Target, acyl carrier protein from an unclassified Spirochaetota bacterium: MFMNEIKARVKRIIANQLEVEEDMLSDDATLFKDLGADSIDTVELVIAFEVEFDIEIPEEEAEKLYSLKDIYSYVNSRIAGK

Starting antibody Fv, with heavy (HC) and light (LC) chains each numbered sequentially: VH: QVQLQESGPGLVKPSETLSLTCTVSGGSIRDTKYLWGWIRQPPGKGLEWIGSILGGRTVGYNPSLKSRVTISVDTSKNQFSLKMNSMTAADTAVYYCARADIIHRRQLRRRSLALIAYWGQGTLVTVSS VL: QSALTQPPSVSGAPGQRVAISCTGSSANIGGGYGVHWYQQLPRTAPKLLIYGDSKRASGVPDRFSGSQSGTSASLVITGLQPEDEADYFCQSLDNSLRLGVFGTGTKVTVL

In silico complex, binder last:
């Protein structure tokens, strides 16, 4: 799976769950500060990423997913390791 | 309609491990609309949450209990369980499993709510030598 | 913060008004997570009464009302009835997904 496809899927999930426009989803955008996610939102997003990409995200790794670029990098590394 | 039922021993010796199971019917513990959790109440005292599950994923533990608590999930049986090590007399309590409903308030730009609409009947666990 | 503070007891005669305070901090009530109230009759599980500061759960009479200001909340019972004799607990979620903290509980006695 190419990085452009990973970014498109991640952006769609975030935009749908947080009810934000995809043009707010820059690489540096942060889930809490920039996009207004609360802790319930963050866990729901992690679950949605696990389902979308067929991966498991341990809690200690999930806590490091601060921005969109963090999510892209993590998902890419987990898909590459499959 | 959702129902929650606690099961496990009512008597535990000091220093031993408590093991309780919550069986859920009428809904899925994987449903991300709900938090599922364990709450306890010492006799004549207040309520204390222990830990919770969201979407079948074990999340959040009460910091004061975290070192001796494990919550596990069996999705195939639609069950979640509590293990609490090193029980003492202070752990004597009624133990509840519960479901909290999540309400997102994004259009109001307010934080999500989680409100406990469903409780199990509770099970008394006595720690006695 | 391990618990929200409530008075240990309040009492009133039938038909009177009682109020129960719930005092927290900026980490919980003041953080905008909503305040929920539960009624617990003797030897039963708690029952949701008020959620999101002031909304009544299904089937709860309008003589029960809730409010929130700053880091505190209040449950008010007007037209007090004998069946209102119970323990009442407030709760506020925090940003940790641990169902937050509960209040210390208030016993309401109907005289």
């Amino acid at each position: 799976m190419f990085m452009n496809e990973i970014k498109a899927r991640v952006k769609r999930i975030i935009a749908n769950q947080l009810e934000v426009e995809e043009d707010m989803l820059s690489d540096d955008a942060t889930l809490f500060k920039d996009l207004g996610a609360d802790s319930i939102d963050t866990v729901e997003l992690v679950i949605a990423f696990e389902v979308e990409f067929d991966i498991e995200i341990p809690e200690e790794e999930a806590e490091k997913l601060y921005s969109l670029k963090d999510i892209y990098s993590y998902v890419n590394s987990r898909i590459a390791g499959k | 309609q959702v129902q929650l039922q606690e099961s496990g021993p009512g008597l535990v010796k000091p220093s031993e491990t408590l093991s309780l199971t919550c069986t859920v019917s009428g809904g899925s513990i994987r449903d991300t609309k709900y938090l599922w959790g364990w709450i306890r109440q010492p006799p004549g005292k207040g309520l204390e949450w222990i830990g919770s599950i969201l979407g079948g994923r074990t999340v959040g533990y009460n910091p004061s209990l975290k070192s001796r608590v494990t919550i596990s999930v069996d999705t195939s049986k639609n069950q979640f369980s509590l293990k609490m090590n090193s029980m003492t007399a202070a752990d004597t309590a009624v133990y509840y499993c519960a479901r909290a409903d999540i309400i997102h308030r994004r259009q109001l730009r307010r934080r999500s709510l989680a409100l406990i609409a469903y409780w199990g009947q509770g099970t008394l666990v006595t720690v006695s030598s | 913060q391990s618990a929200l503070t409530q008075p240990p007891s309040v009492s009133g005669a039938p038909g009177q008004r009682v109020a129960i305070s719930c005092t927290g901090s900026s980490a919980n009530i003041g953080g905008g997570y909503g305040v929920h109230w539960y009624q617990q009759l003797p030897r039963t599980a708690p029952k949701l009464l008020i959620y999101g500061d002031s909304k009544r759960a299904s089937g709860v009479p309008d003589r029960f009302s809730g409010s929130q200001s700053g880091t505190s909340a209040s449950l008010v019972i007007t037209g007090l009835q004998p069946e209102d004799e119970a323990d009442y607990f407030c709760q506020s979620l925090d940003n940790s997904l641990r169902l937050g903290v509960f209040g210390t509980g208030t016993k309401v006695t109907v005289l």

Binding was never measured; all structures and outcomes here are computed predictions.

## Design 1: HC 57, 114; LC 96

HC Arg57Asn, HC Ala114Ser and LC Ser96Lys were made in the starting Fv, the initial template. Only HC Arg57 had engaged the target, at Ile47, Glu50 and the Ile57 backbone. The calculation strongly disfavored the design. No reliable pose emerged, perhaps because short, neutral asparagine cannot replace the salt bridge to Glu50.

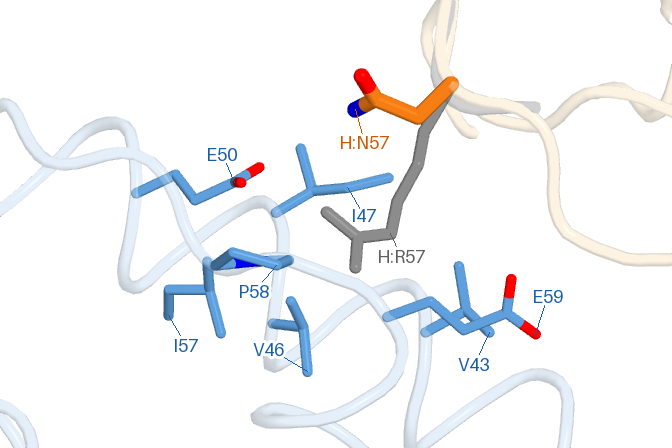
HC Arg57Asn overlaid on the template pose near target Ile47, Glu50 and Ile57 (old side chain gray, new orange, target blue). These views use one predicted model apiece and draw its polar contacts as dashes; the text goes by what most predictions agree on, which may be fewer bonds.

## Design 2: HC 32, 54; LC 96, 97

HC Thr32Asp and Leu54Arg accompanied LC Ser96Arg and Leu97Ile. HC Leu54 had rested against target Val43 and Ile47, while HC Thr32 grazed Glu44. This combination was heavily disfavored and could not be placed confidently. A charge facing hydrophobic side chains may have been costly.

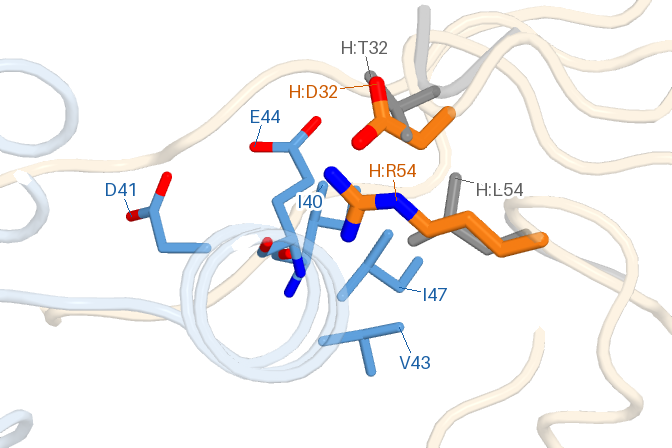
HC Leu54Arg and Thr32Asp on the template pose, beside target Val43, Glu44 and Ile47.

## Design 3: HC 102, 106; LC 95

HC Ile102His, HC Arg106Trp and LC Asn95Ser replaced residues touching, respectively, target Ile40; Gln17 through Glu19 plus Asp41; and the Ser39 backbone. The result was strongly disfavored. Its pose was uncertain, but tryptophan could not have kept the salt bridge to Asp41.

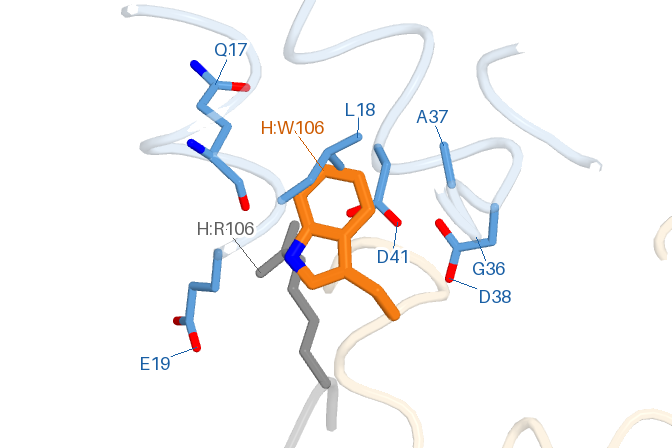
HC Arg106Trp on the template pose, near target Glu19 and Asp41.

## Design 4: HC 32, 55; LC 95

HC Thr32Ser and Gly55Ile altered marginal contacts with target Glu44 and Ile47, and LC Asn95Arg replaced a hydrogen-bond partner of the Ser39 backbone. The calculation disfavored them. Without a dependable pose, the cause remained unclear.

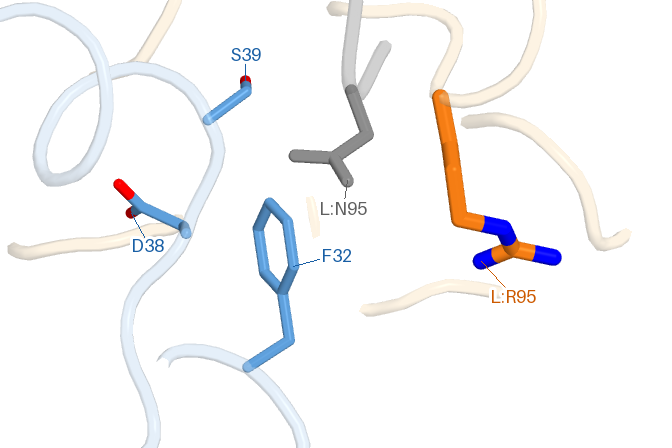
LC Asn95Arg on the template pose, beside target Asp38 and Ser39.

## Design 5: HC 32, 107, 112

The substitutions were HC Thr32Leu, Gln107His and Ser112Gly. The first two sites had only brushed the target, whereas HC Ser112 hydrogen-bonded to Asp38 and touched Ile40. This design was disfavored. Glycine kept only faint contact, and HC Arg106 lost its bond to the target Gln17 backbone, suggesting weaker polar anchoring.

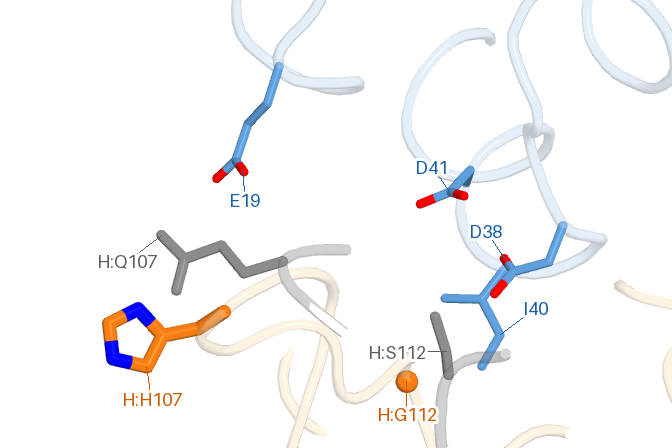
HC Ser112Gly and Gln107His with target Glu19, Asp38 and Ile40.

## Design 6: HC 55, 102; LC 94

HC Gly55Leu, HC Ile102Phe and LC Asp94Ser came next. Of the old residues, only HC Ile102 had firm contact, with target Ile40. The set was sharply disfavored, leaving no trustworthy pose. Larger side chains may have crowded the target helix.

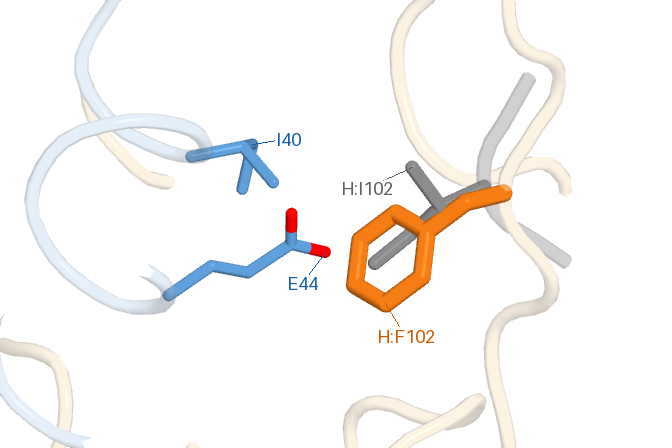
HC Ile102Phe beside target Ile40 and Glu44.

## Design 7: HC 32, 102; LC 96, 97

HC Ile102Arg changed the same neighbor of target Ile40, alongside HC Thr32Arg, LC Ser96Met and LC Leu97Glu. The calculation strongly disfavored this design and could not settle its pose. Ile40 plausibly prefers a compact, nonpolar partner here.

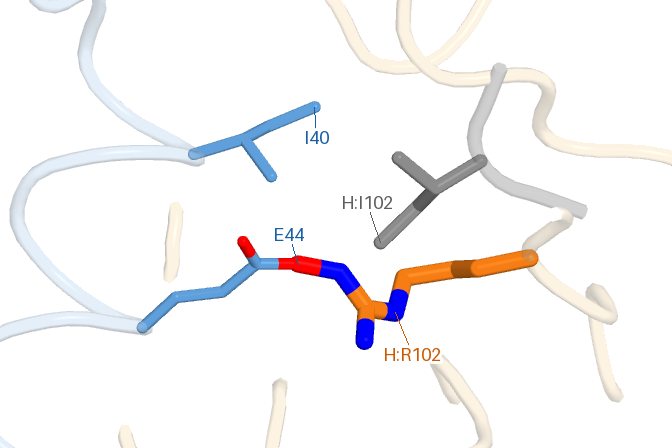
HC Ile102Arg beside target Ile40 and Glu44.

## Design 8: HC 54, 113; LC 34, 98

HC Leu54Ile and Leu113Arg were combined with LC Gly34Ser and Arg98Lys. Only HC Leu54 had steady contacts, with target Val43 and Ile47. The design was favored and became the template.

HC Ile54 additionally reached target Ile40, and LC Lys98 met Ser39. HC Arg113 lay against Ile40 and, together with HC Arg111, formed salt bridges to Asp38 and Asp41. HC Ser112 lost its hydrogen bonds to Asp38, and HC Arg106 its bridge to Asp41. Better pairing of these acids probably helped, though no substitution was tested alone.

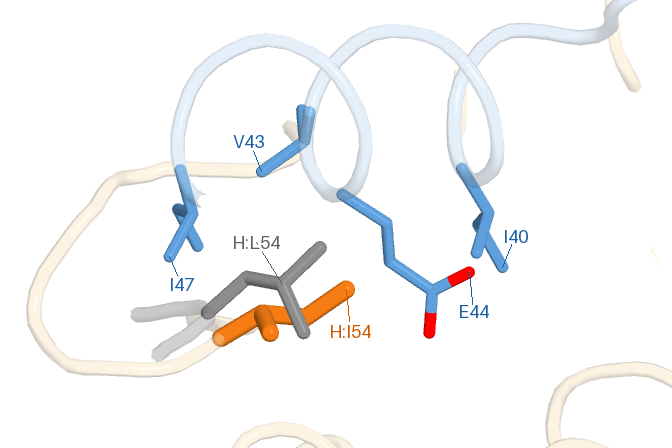
HC Leu54Ile with target Ile40, Val43 and Ile47.

## Design 9: HC 106, 113; LC 33

HC Arg106Phe, HC Arg113Tyr and LC Tyr33Lys replaced partners of target Glu19, Asp38, Ile40 and Asp41. They were strongly disfavored. No convincing pose remained, plausibly because two arginines facing acids had become neutral aromatics.

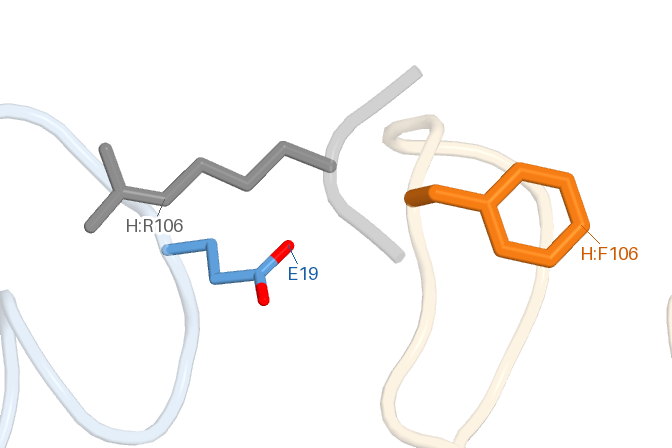
HC Arg106Phe on the template pose, beside target Glu19.

## Design 10: HC 32, 114, 115

HC Thr32Ser shortened a side chain now touching target Ile47, while HC Ala114Asn and Leu115Ile changed residues without steady contacts. The calculation favored the trio, which was carried forward. HC Ser32 and Asn114 only skimmed the target, and HC Ile54 and Arg113 lost some packing, so the contacts did not explain the gain.

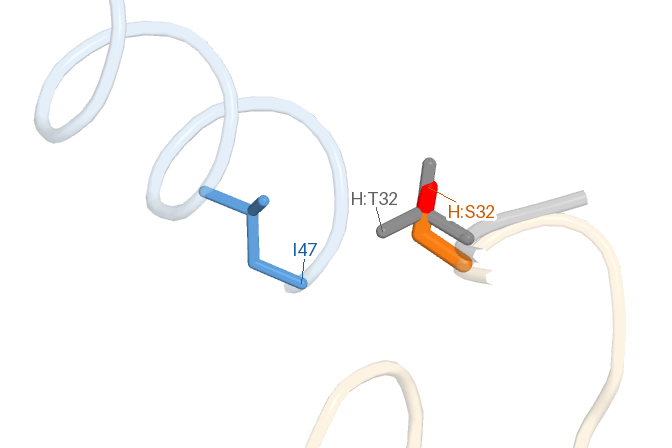
HC Thr32Ser beside target Ile47.

## Design 11: HC 54, 106; LC 33

HC Ile54Thr, HC Arg106Tyr and LC Tyr33Thr replaced residues contacting, respectively, target Ile40 and Glu44; Leu18, Glu19 and Asp41; and Asp38. This design was heavily disfavored, its pose unresolved. Losing both hydrophobic bulk and positive charge was a likely cause.

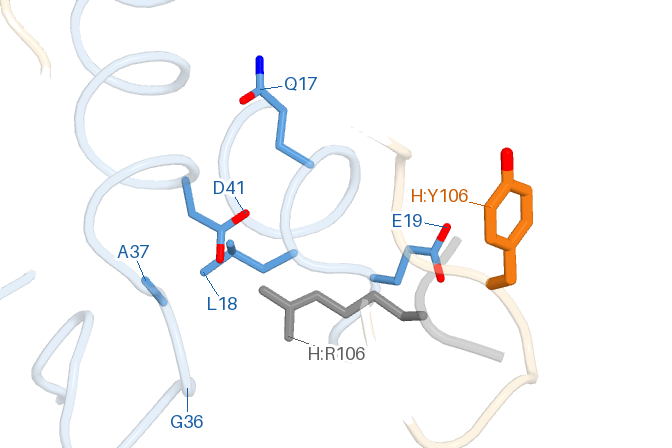
HC Arg106Tyr on the template pose, near target Leu18, Glu19 and Asp41.

## Design 12: HC 103, 104, 108

Among HC Ile103Glu, His104Ser and Leu108Arg, only the histidine substitution involved a contact, a hydrogen bond to target Glu44. Favored by the calculation, this became the template. The new residues scarcely touched the target, but HC Ile54 regained Val43 and HC Arg113 regained Ile40, while some other contacts lapsed. Any benefit was perhaps indirect, through loop shape.

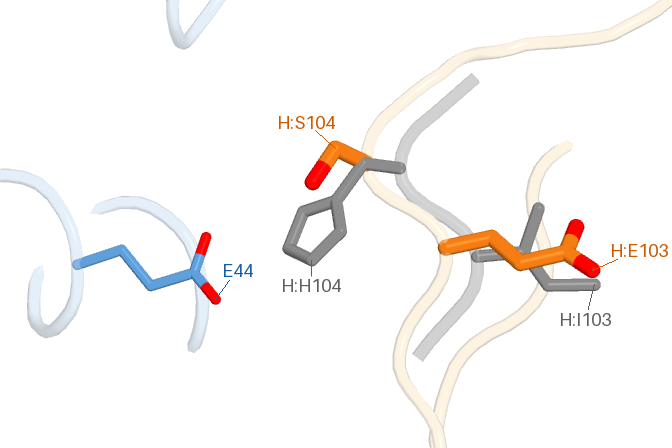
HC His104Ser and Ile103Glu near target Glu44.

## Design 13: HC 54, 113, 115

HC Ile54Leu, Arg113Leu and Ile115Leu restored three starting leucines. HC Ile54 had touched target Ile40 and Val43, and HC Arg113 had bridged Asp38 and Asp41. The reversion was strongly disfavored and gave no reliable pose, consistent with those salt bridges mattering.

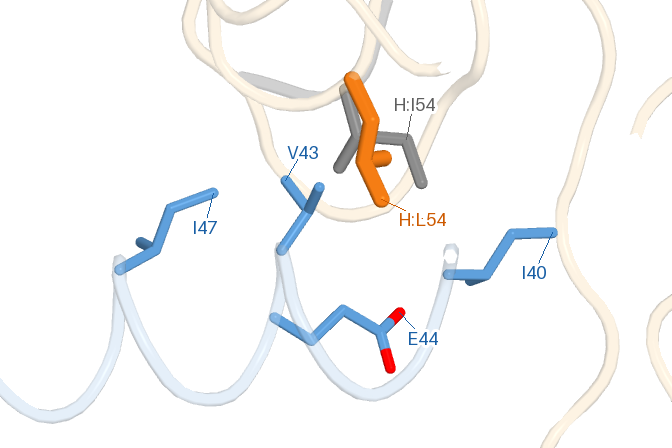
HC Ile54Leu with target Ile40, Val43 and Ile47.

## Design 14: HC 55, 111; LC 33

HC Gly55Val, HC Arg111Lys and LC Tyr33Gly were introduced together. The arginine had paired with target Asp38 and Asp41, and the tyrosine had hydrogen-bonded to Asp38. The calculation disfavored this by a wide margin. HC Val55 met Ile47 and HC Lys111 kept Asp41, but both sites that had held Asp38 released it, probably outweighing the added packing.

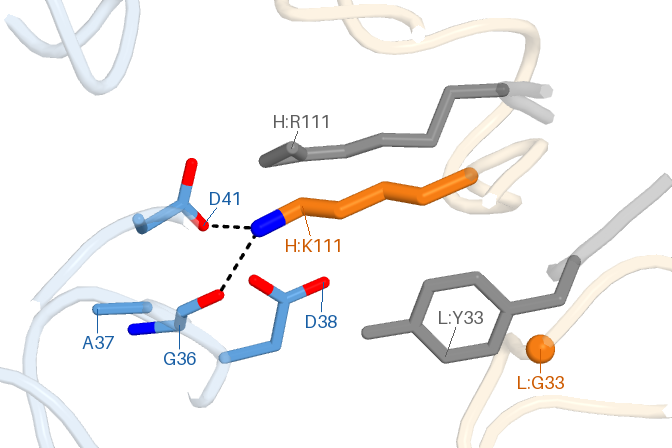
HC Arg111Lys and LC Tyr33Gly with target Asp38 and Asp41.

## Design 15: HC 105, 106; LC 98

HC Arg105Glu and Arg106Ser replaced two salt-bridge partners of target Glu19, and LC Lys98Ile a neighbor of Ser39. The design was strongly disfavored. The pose shifted, with LC Ile98 reaching target Ser39 and Val43, but both new HC residues were out of contact. Glu19 likely needs positive charge opposite it.

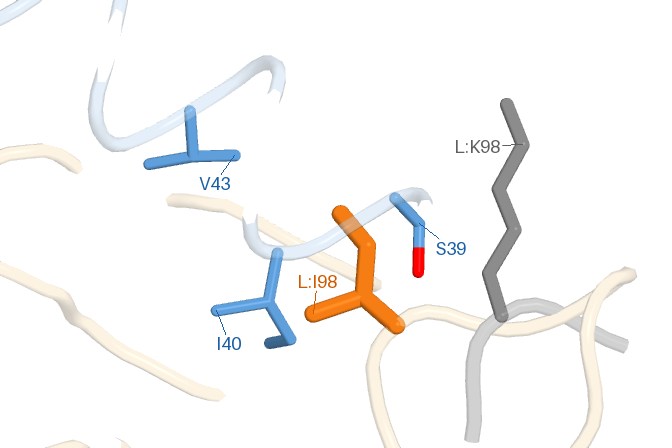
LC Lys98Ile with target Ser39, Ile40 and Val43.

## Design 16: HC 58, 59, 102; LC 53

HC Thr58Ile, Val59Leu and Ile102Leu accompanied LC Asp53Asn. The HC Thr58 backbone had bonded to target Glu59, HC Val59 had grazed the Ser39 helix, and HC Ile102 had touched Ile40. These mostly conservative substitutions were heavily disfavored. The pose was uncertain; side-chain shape near Ile40 may matter as well as hydrophobicity.

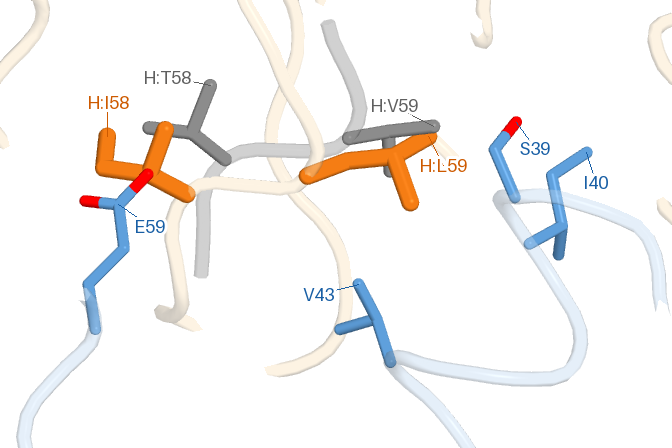
HC Val59Leu and Thr58Ile with target Ile40, Val43 and Glu59.

## Design 17: HC 32, 106, 114

HC Arg106Met replaced a salt-bridge partner of target Glu19, while HC Ser32Gly and Asn114Ser changed peripheral residues. The calculation strongly disfavored the result. Methionine hardly reached Glu19, and HC Ile54 lost target Val43, suggesting that length without charge is insufficient at HC 106.

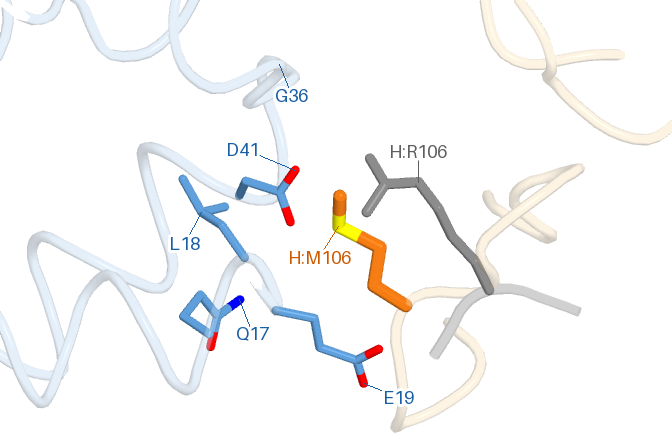
HC Arg106Met near target Glu19 and Asp41.

## Design 18: HC 32, 35, 55, 104

HC Leu35Tyr enlarged a residue lying against target Ile40, and HC Ser32Ala, Gly55Ser and Ser104Asp altered glancing contacts. This set was strongly disfavored. HC Tyr35 and Arg105 gained polar contacts with target Glu44, but HC Ile54 traded Ile40 and Val43 for Ile47, and HC Thr58 lost Glu59. The new bonds apparently did not repay those losses.

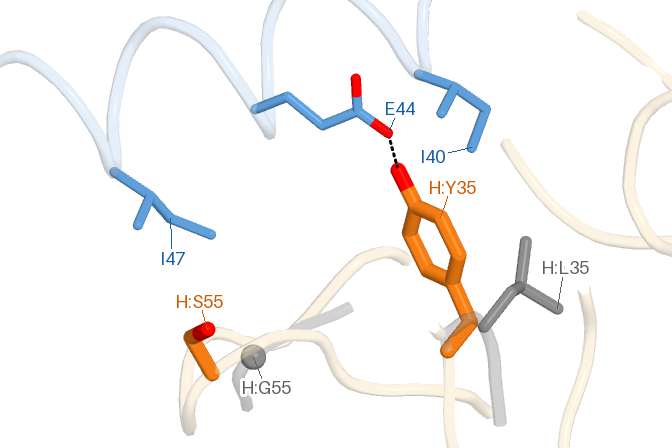
HC Leu35Tyr and Gly55Ser with target Ile40, Glu44 and Ile47.

## What the predictions favor

Design 12 was best overall, strongly favored over the start and with a confidently modelled interface. It carried HC Thr32Ser, Leu54Ile, Ile103Glu, His104Ser, Leu108Arg, Leu113Arg, Ala114Asn and Leu115Ile, plus LC Gly34Ser and Arg98Lys.

Its sequence: VH: QVQLQESGPGLVKPSETLSLTCTVSGGSIRDSKYLWGWIRQPPGKGLEWIGSIIGGRTVGYNPSLKSRVTISVDTSKNQFSLKMNSMTAADTAVYYCARADIESRRQRRRRSRNIIAYWGQGTLVTVSS VL: QSALTQPPSVSGAPGQRVAISCTGSSANIGGGYSVHWYQQLPRTAPKLLIYGDSKRASGVPDRFSGSQSGTSASLVITGLQPEDEADYFCQSLDNSLKLGVFGTGTKVTVL

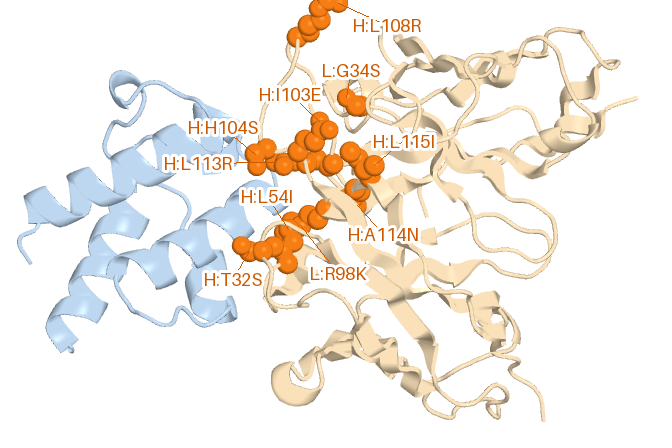
The final complex, target pale blue and binder pale orange, with substituted side chains as orange spheres.

Because substitutions came in groups, individual preferences are inferred. The predictions favor arginines facing the target's acids: HC 105 and 106 at Glu19, HC 111 and 113 at Asp38 and Asp41, and HC 57 at Glu50. They also favor branched aliphatic side chains (HC Leu35, Ile54 and Ile102) around target Ile40 and Val43, with LC Tyr33, Asn95 and Lys98 supplying hydrogen bonds and packing at target Asp38 and Ser39.

They argue against neutralizing those arginines, removing the LC Tyr33 ring, or replacing the aliphatic cluster with charged or aromatic residues, even when doing so adds a contact.